Substitutions in a minibinder against bacterial tRNA dimethylallyltransferase

The target is bacterial tRNA dimethylallyltransferase.

Target sequence: MKKNILVIAGPTSVGKTDISIKIAKKLNGEIISTDSMQIYKEMNIGSAKISKEEMNDVPHHLIDIIAPEEEFSVSEYRELCLKAISDIHNRGKLPILVGGTGLYIDSVTCNMNFTESEKDDEYRDYLWALAEKEGNEKLHSLLKEIDPKSYENIHMNNRKRVIRALEVYKTTGKPFSSYNEVNKKYDVPYNIFYYVLNMDRVSLYERINHRVDLMLEKGLLEEVIALKKSGLTPSMQSMQGIGYKELMYYLEGSIPLEKAIEMIKQGTRNYAKRQLTWFRRDKRAVFLDKDILSEEEIIDKITNDIMNS

Starting binder sequence: MFFSEEILDYISEVLEDFIKDYEEFIEEGFDNPFLFDALEQVKIVKENFEDMSAEEVFKQLEFFEYRQ

Computed backbone of the complex, before any changes:
Amino acid sequence: MKKNILVIAGPTSVGKTDISIKIAKKLNGEIISTDSMQIYKEMNIGSAKISKEEMNDVPHHLIDIIAPEEEFSVSEYRELCLKAISDIHNRGKLPILVGGTGLYIDSVTCNMNFTESEKDDEYRDYLWALAEKEGNEKLHSLLKEIDPKSYENIHMNNRKRVIRALEVYKTTGKPFSSYNEVNKKYDVPYNIFYYVLNMDRVSLYERINHRVDLMLEKGLLEEVIALKKSGLTPSMQSMQGIGYKELMYYLEGSIPLEKAIEMIKQGTRNYAKRQLTWFRRDKRAVFLDKDILSEEEIIDKITNDIMNS
Amino acid sequence: MFFSEEILDYISEVLEDFIKDYEEFIEEGFDNPFLFDALEQVKIVKENFEDMSAEEVFKQLEFFEYRQ
Repeated sequence: MKKNILVIAGPTSVGKTDISIKIAKKLNGEIISTDSMQIYKEMNIGSAKISKEEMNDVPHHLIDIIAPEEEFSVSEYRELCLKAISDIHNRGKLPILVGGTGLYIDSVTCNMNFTESEKDDEYRDYLWALAEKEGNEKLHSLLKEIDPKSYENIHMNNRKRVIRALEVYKTTGKPFSSYNEVNKKYDVPYNIFYYVLNMDRVSLYERINHRVDLMLEKGLLEEVIALKKSGLTPSMQSMQGIGYKELMYYLEGSIPLEKAIEMIKQGTRNYAKRQLTWFRRDKRAVFLDKDILSEEEIIDKITNDIMNS
Repeated sequence: MFFSEEILDYISEVLEDFIKDYEEFIEEGFDNPFLFDALEQVKIVKENFEDMSAEEVFKQLEFFEYRQ
């Protein structure tokens, strides 16, 4: 019996927060942030982090979970998110993933499993040398006995994949092709309800530019100054985020402030476009156009879809 | 660690989309050196990702999705 997960995705500045909170209240849900910048403590303005007041008594997870000097990976995100999902389900509530980080969403909602095996650098070197000396056909022929499906499906000139298939067999005792049958991308233990909020691109870009101006008015530069004084450097993962990176270079004297602001706006618009491109690839995604649908219509659509499942 | 063929195809499509998006912004006259560096790196990863560890691939995807 698969339990439900709701995903409310969309590009930065599209307006996911208010809709997600209203849906969480209607469906007895809790929100899990899927934003790669909101994980960092003390990085509030530039990440557009929701305030406690804005949360309106809806529990939010995976916000403020690490210090800005700490490293963080999608593997760590996946583990924490799966734990949060399990805890929310155990409370009889609906997990609602809200955000725009496509890789984070995919890490939980797709079967991103890969086969655990030890590297065998000596065997890899041997196979590479064999191919250099005796040709790709000789290397490819080794698959015929141990992994005939891979022999048929992998061209002999795709040397890297031939070597990978041979290595997998040597280290695991099973054909590389057998793992393809059990690792279907959408084969996950959840019923995924996946929605992407969207709007006219020109309107979205205007909202982005305005939000950058508002962030500066709210003290984004002061926030970055404080982070720099606390010892953060531009090379740290957290400081590579849009808004923080450009202002750190301004503070170092590398670019003037007006150039930094221009770069933040342009980079944010680019990011919004990449987010939409990412979401369009997922066949489960239902795009909801805020220019056509009212907020109430979007909420009704999502809630009816889940209640009628 | 290694990915299934379906996931390798998925990663390839993601990287192609990043290349297209970065190229389009550069063509629009966007003068940001971070984009030129990112585009060069995406192309290198696109050529080599099947020989990279899963950890390295995910680290690069995180970088390309959000960093300029």

All structures and effects on binding are computed estimates, and none has been tested by experiment.

The first design, L35S/F58E, has lower predicted affinity than the starting binder, which remains the working design. Binder F58 lies against target V74, L103, M112 and F114, whereas glutamate keeps only V74 and hydrogen-bonds to target S75. A charge probably suits this nonpolar patch poorly, though L35S may contribute, with either residue only grazing target N270.

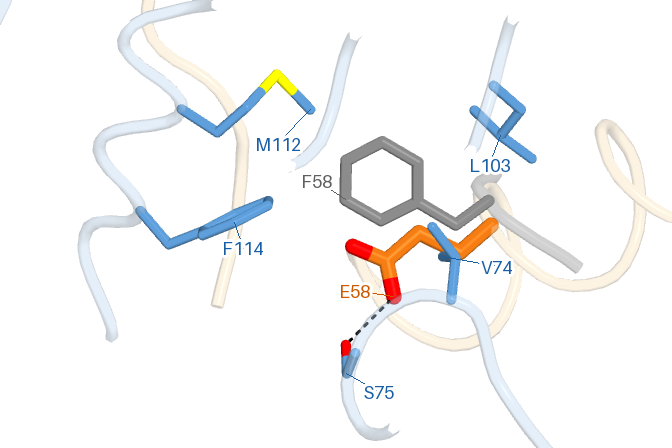
F58E beside target V74, L103, M112 and F114, with the old side chain gray, the new one orange and target residues blue. In every panel, a dashed line is a polar contact in that particular model; the description keeps to bonds found in a majority of the models.

Judged against the working design, F2P/E50K leaves predicted binding about the same and is not retained. Proline gives up binder F2's backbone hydrogen bond to target T115 but still meets V168, F176 and Y179. E50K removes a salt bridge to target R161. Neither polar link appears essential.

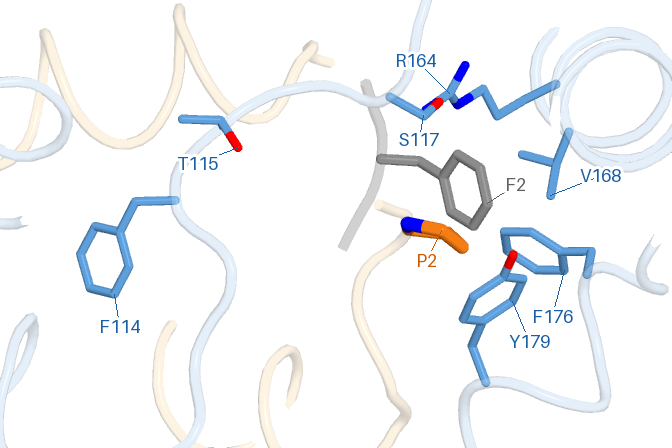
F2P beside target T115, V168, F176 and Y179.

With F30Y/F49E installed, the binder is predicted to be inferior, and both substitutions are dropped. Binder Y30 stays against target Q266 and adds a hydrogen bond to R269, while position 49 makes no consistent contact in either form. These contacts do not explain the decline; replacing F49 with a charge may disturb the binder's own fold.

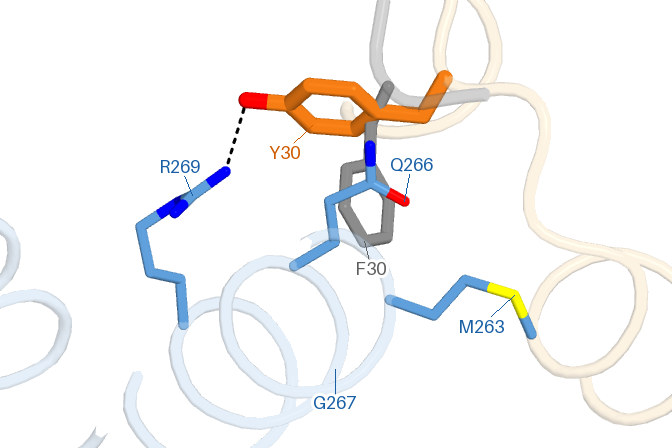
F30Y beside target Q266 and R269.

For F2I/V14Y, modeled binding is lower, so the working design stands. Binder I2 preserves most of the phenylalanine's contacts. Binder V14 rests against target W278 and R281, but tyrosine keeps only W278, suggesting that a ring fits this site poorly.

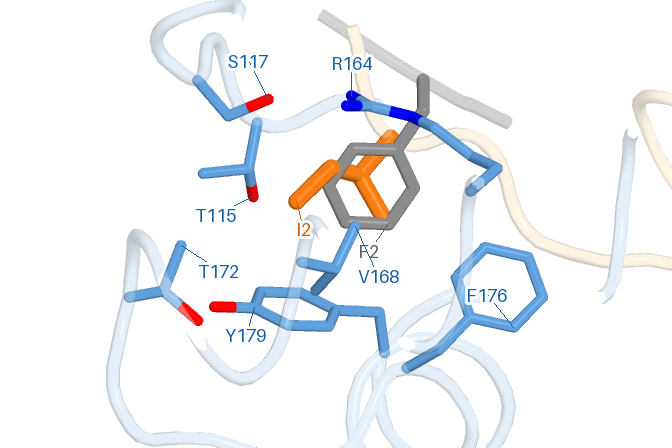
F2I beside target T115, V168, F176 and Y179.

If the binder takes on F2D/E50K, its engagement is expected to be roughly preserved, and the pair is not adopted. Binder D2 keeps the backbone bond to target T115 and trades nonpolar packing for a salt bridge with R164. Binder K50 again loses target R161. The changes may offset each other, or both positions may matter little.

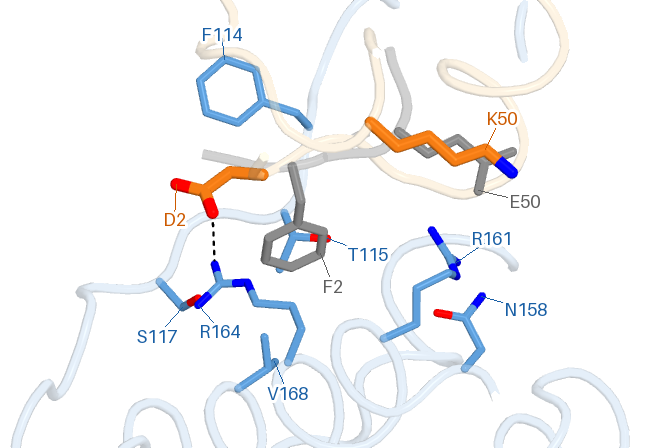
F2D/E50K beside target T115, R161 and R164.

V14D/R67Q greatly worsens predicted affinity and is discarded. Beforehand, binder V14 sits against target W278 and R281, and binder R67 only skims target K245 and R274. The variant cannot be placed reliably on the target, so its contacts are unknown. The cost of burying a carboxylate against target W278 is one plausible cause.

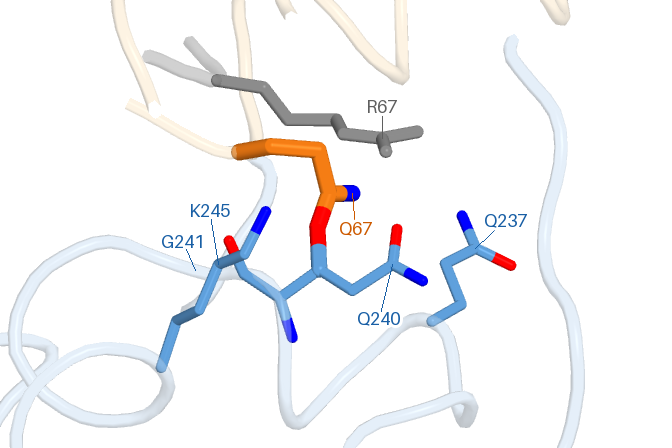
R67Q with target Q237, Q240, G241 and K245.

The computed affinity of E5S/V14W is far below that of the working design, which is kept. Binder S5 hydrogen-bonds to target N180 but lacks the glutamate's packing against F176 and N180. Binder W14, like tyrosine, contacts target W278 without R281. Excess bulk at position 14 would explain both results, although neither design isolates it.

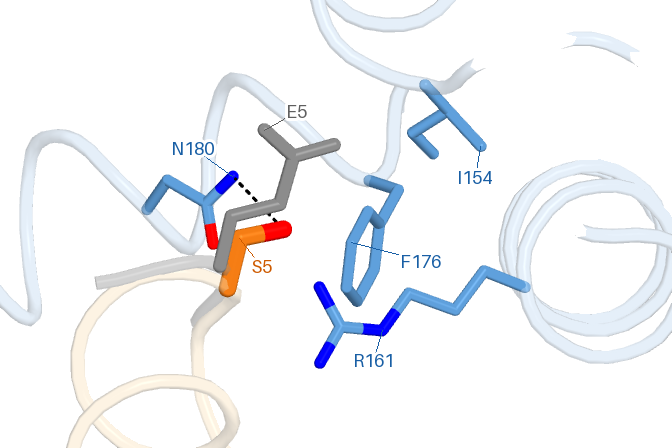
E5S beside target F176 and N180.

Relative to the working design, V14I/E62Q confers improved predicted binding, and both substitutions are carried forward. Binder I14 retains target W278 and R281, and its extra carbon may fill the site more snugly. At binder position 62, glutamine exchanges a hydrogen bond with the backbone of target V74 for bonds to the F72 backbone and Y104, and loses contact with L103. An amide can donate to a backbone carbonyl, as a carboxylate cannot, but either substitution could account for the gain.

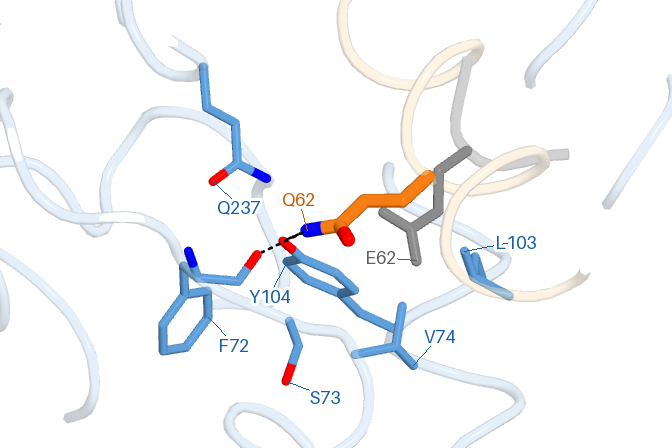
E62Q beside target F72, S73, V74 and Y104.

With F2D/Q68Y added, the binder is expected to be inferior to the new working design, and the pair is rejected. Binder D2 this time loses the backbone bond to target T115, along with packing against V168 and F176. Binder Y68 gives up the glutamine's contacts with target I242 and G267, bonding to R274 through its backbone. Since F2D is tolerated alongside E50K, Q68Y is the likelier cause, though the backgrounds differ.

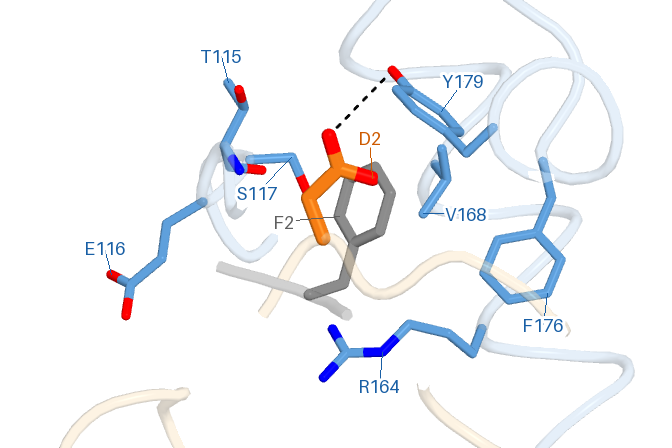
F2D beside target T115, E116, S117 and Y179.

For F2R/E5D, predicted binding is lower, and neither substitution is kept. Binder R2 loses the backbone bond to target T115 and only brushes the surface that phenylalanine covers, perhaps repelled by target R164. Binder D5 retains target F176 and N180 but loses the salt bridge to R161, plausibly because aspartate is shorter.

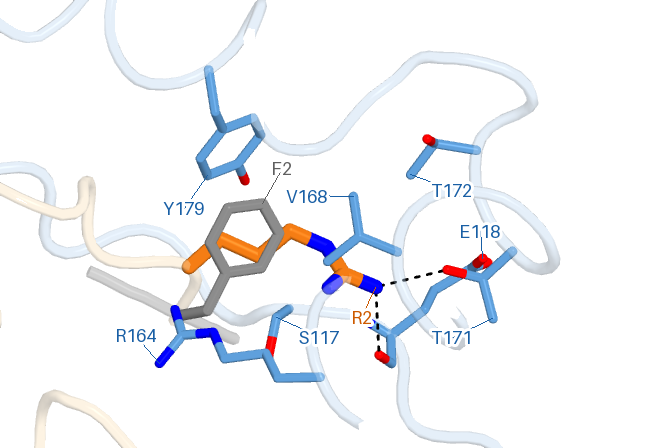
F2R beside target S117, R164, V168 and Y179.

If the binder takes on L35F/A54R, its engagement is predicted to be severely impaired, so the working design is unchanged. Binder F35 keeps target Q266 and N270 and adds G267. Binder R54 loses the alanine's contact with target F114 and finds no firm replacement. A long, charged side chain probably suits that aromatic surface poorly, though crowding at position 35 is also possible.

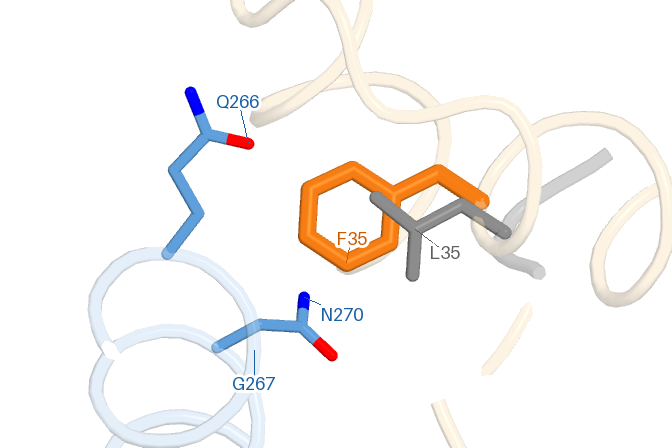
L35F beside target Q266, G267 and N270.

F2T/F30D roughly maintains computed affinity and is not carried forward. Binder T2 makes only glancing contacts in place of the phenylalanine's packing and backbone bond. Binder D30 replaces packing against target Q266 with a hydrogen bond to N270. Neither aromatic ring seems indispensable.

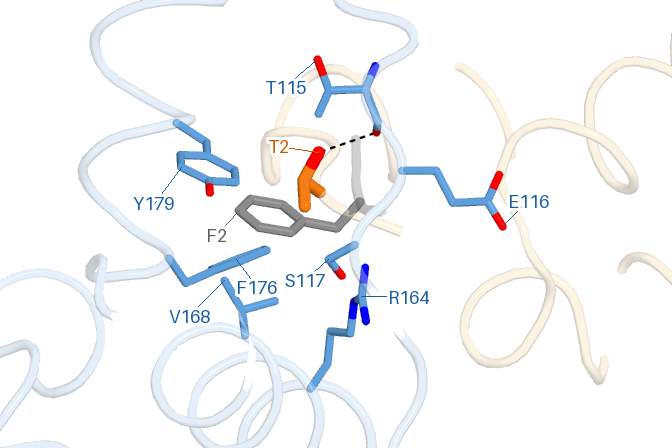
F2T beside target T115, S117 and R164.

The D9E/Y10R variant's predicted affinity is about that of the working design, which stays in place. D9E loses a salt bridge to target R161. Binder R10 forms one with target D106, replacing the tyrosine's hydrogen bonds to D106 and W278 and its packing against K185 and R281. The new charge pair may compensate for these losses.

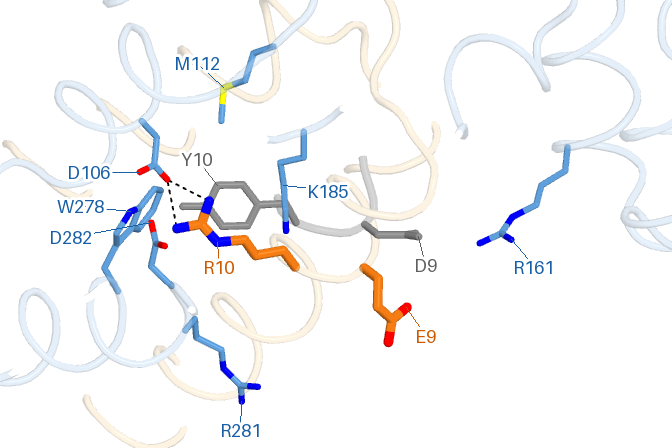
D9E/Y10R beside target D106, R161, K185, W278 and R281.

Judged against the working design, L8Y/D17W confers greatly diminished binding in the model and is set aside. Binder Y8 keeps the leucine's contact with target R161 and adds R164. Binder W17 still touches target T277 but cannot form the aspartate's salt bridge to R281. That loss, or added bulk at either position, may be responsible.

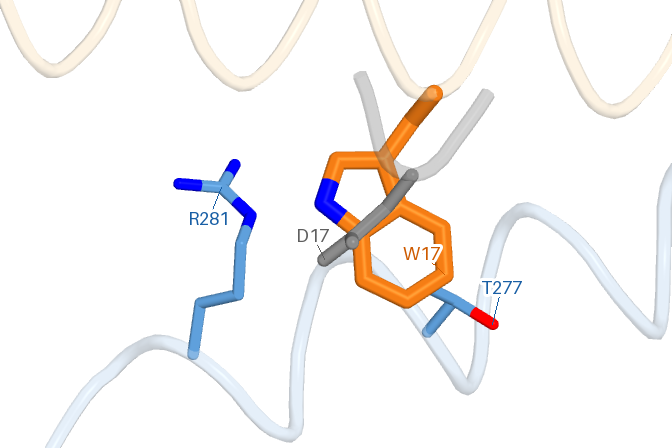
D17W beside target T277 and R281.

With D21L/F30D installed, the binder is predicted to be about equivalent, and the pair is not retained. Binder L21 loses the salt bridge to target K273 and the hydrogen bond to T277, yet lies against both residues and R274. Binder D30 again bonds to target N270. Packing along the aliphatic parts of the basic side chains may stand in for the charge pair.

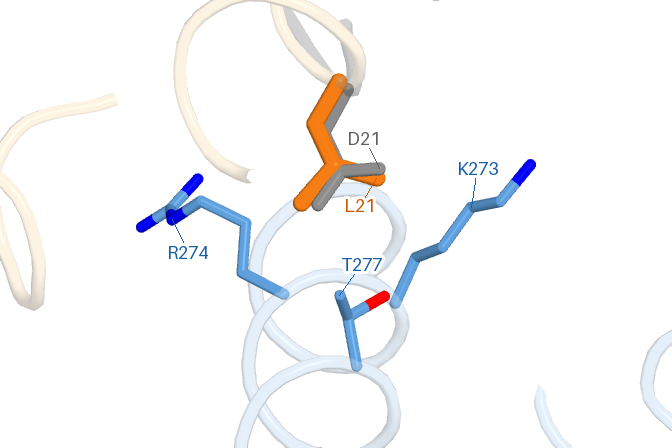
D21L beside target K273, R274 and T277.

For L8D/A54I, predicted binding is higher, and this becomes the working design. Binder D8 replaces the leucine's packing against target R161 with a salt bridge to R164, matching an acid to a basic patch. Binder I54 keeps target F114 and offers it more nonpolar surface than alanine does. Both are plausible contributors, and their effects are not separated.

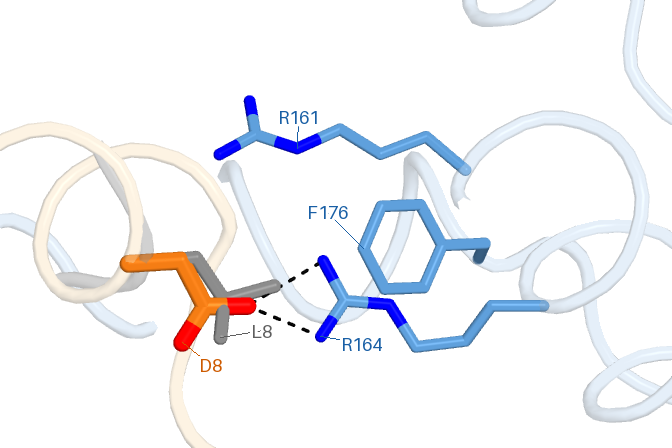
L8D beside target R161, R164 and F176.

The best design overall carries L8D/V14I/A54I/E62Q. It is predicted to bind far better than the starting binder, and its interface is modeled with confidence.

Final binder sequence: MFFSEEIDDYISEILEDFIKDYEEFIEEGFDNPFLFDALEQVKIVKENFEDMSIEEVFKQLQFFEYRQ

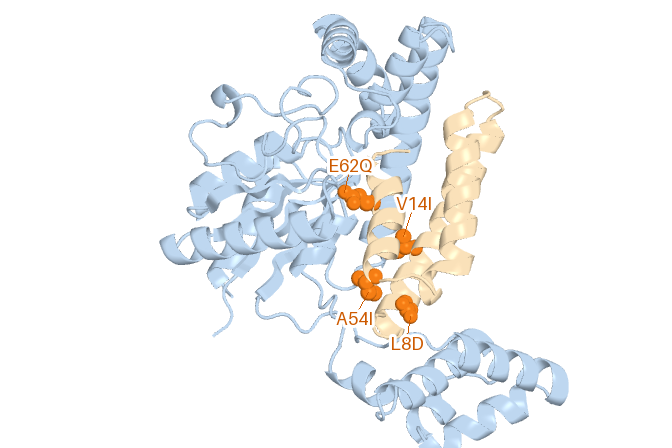
The final complex, with the target pale blue, the binder pale orange and side chains that differ from the start as orange spheres.

The predictions favor moderately sized nonpolar side chains against this target's hydrophobic surfaces: binder I14 against target W278, binder I54 against target F114, and the aromatic binder F58 against target V74 and M112. They favor acids facing the target's arginines, with binder E5, D8 and D17 paired to target R161, R164 and R281, respectively. Glutamine is favored at binder position 62, near target F72 and Y104, as is keeping binder L35 and Q68. Binder positions 2, 9, 10, 21, 30 and 50 tolerate at least some replacements.

The predictions disfavor large rings or an acid at binder position 14, arginine at 54, glutamate at 58, and aromatic bulk at 8, 17, 35 or 68. They also caution against F2R/E5D and F30Y/F49E. Because every design changes two residues together, each single-position preference remains an inference.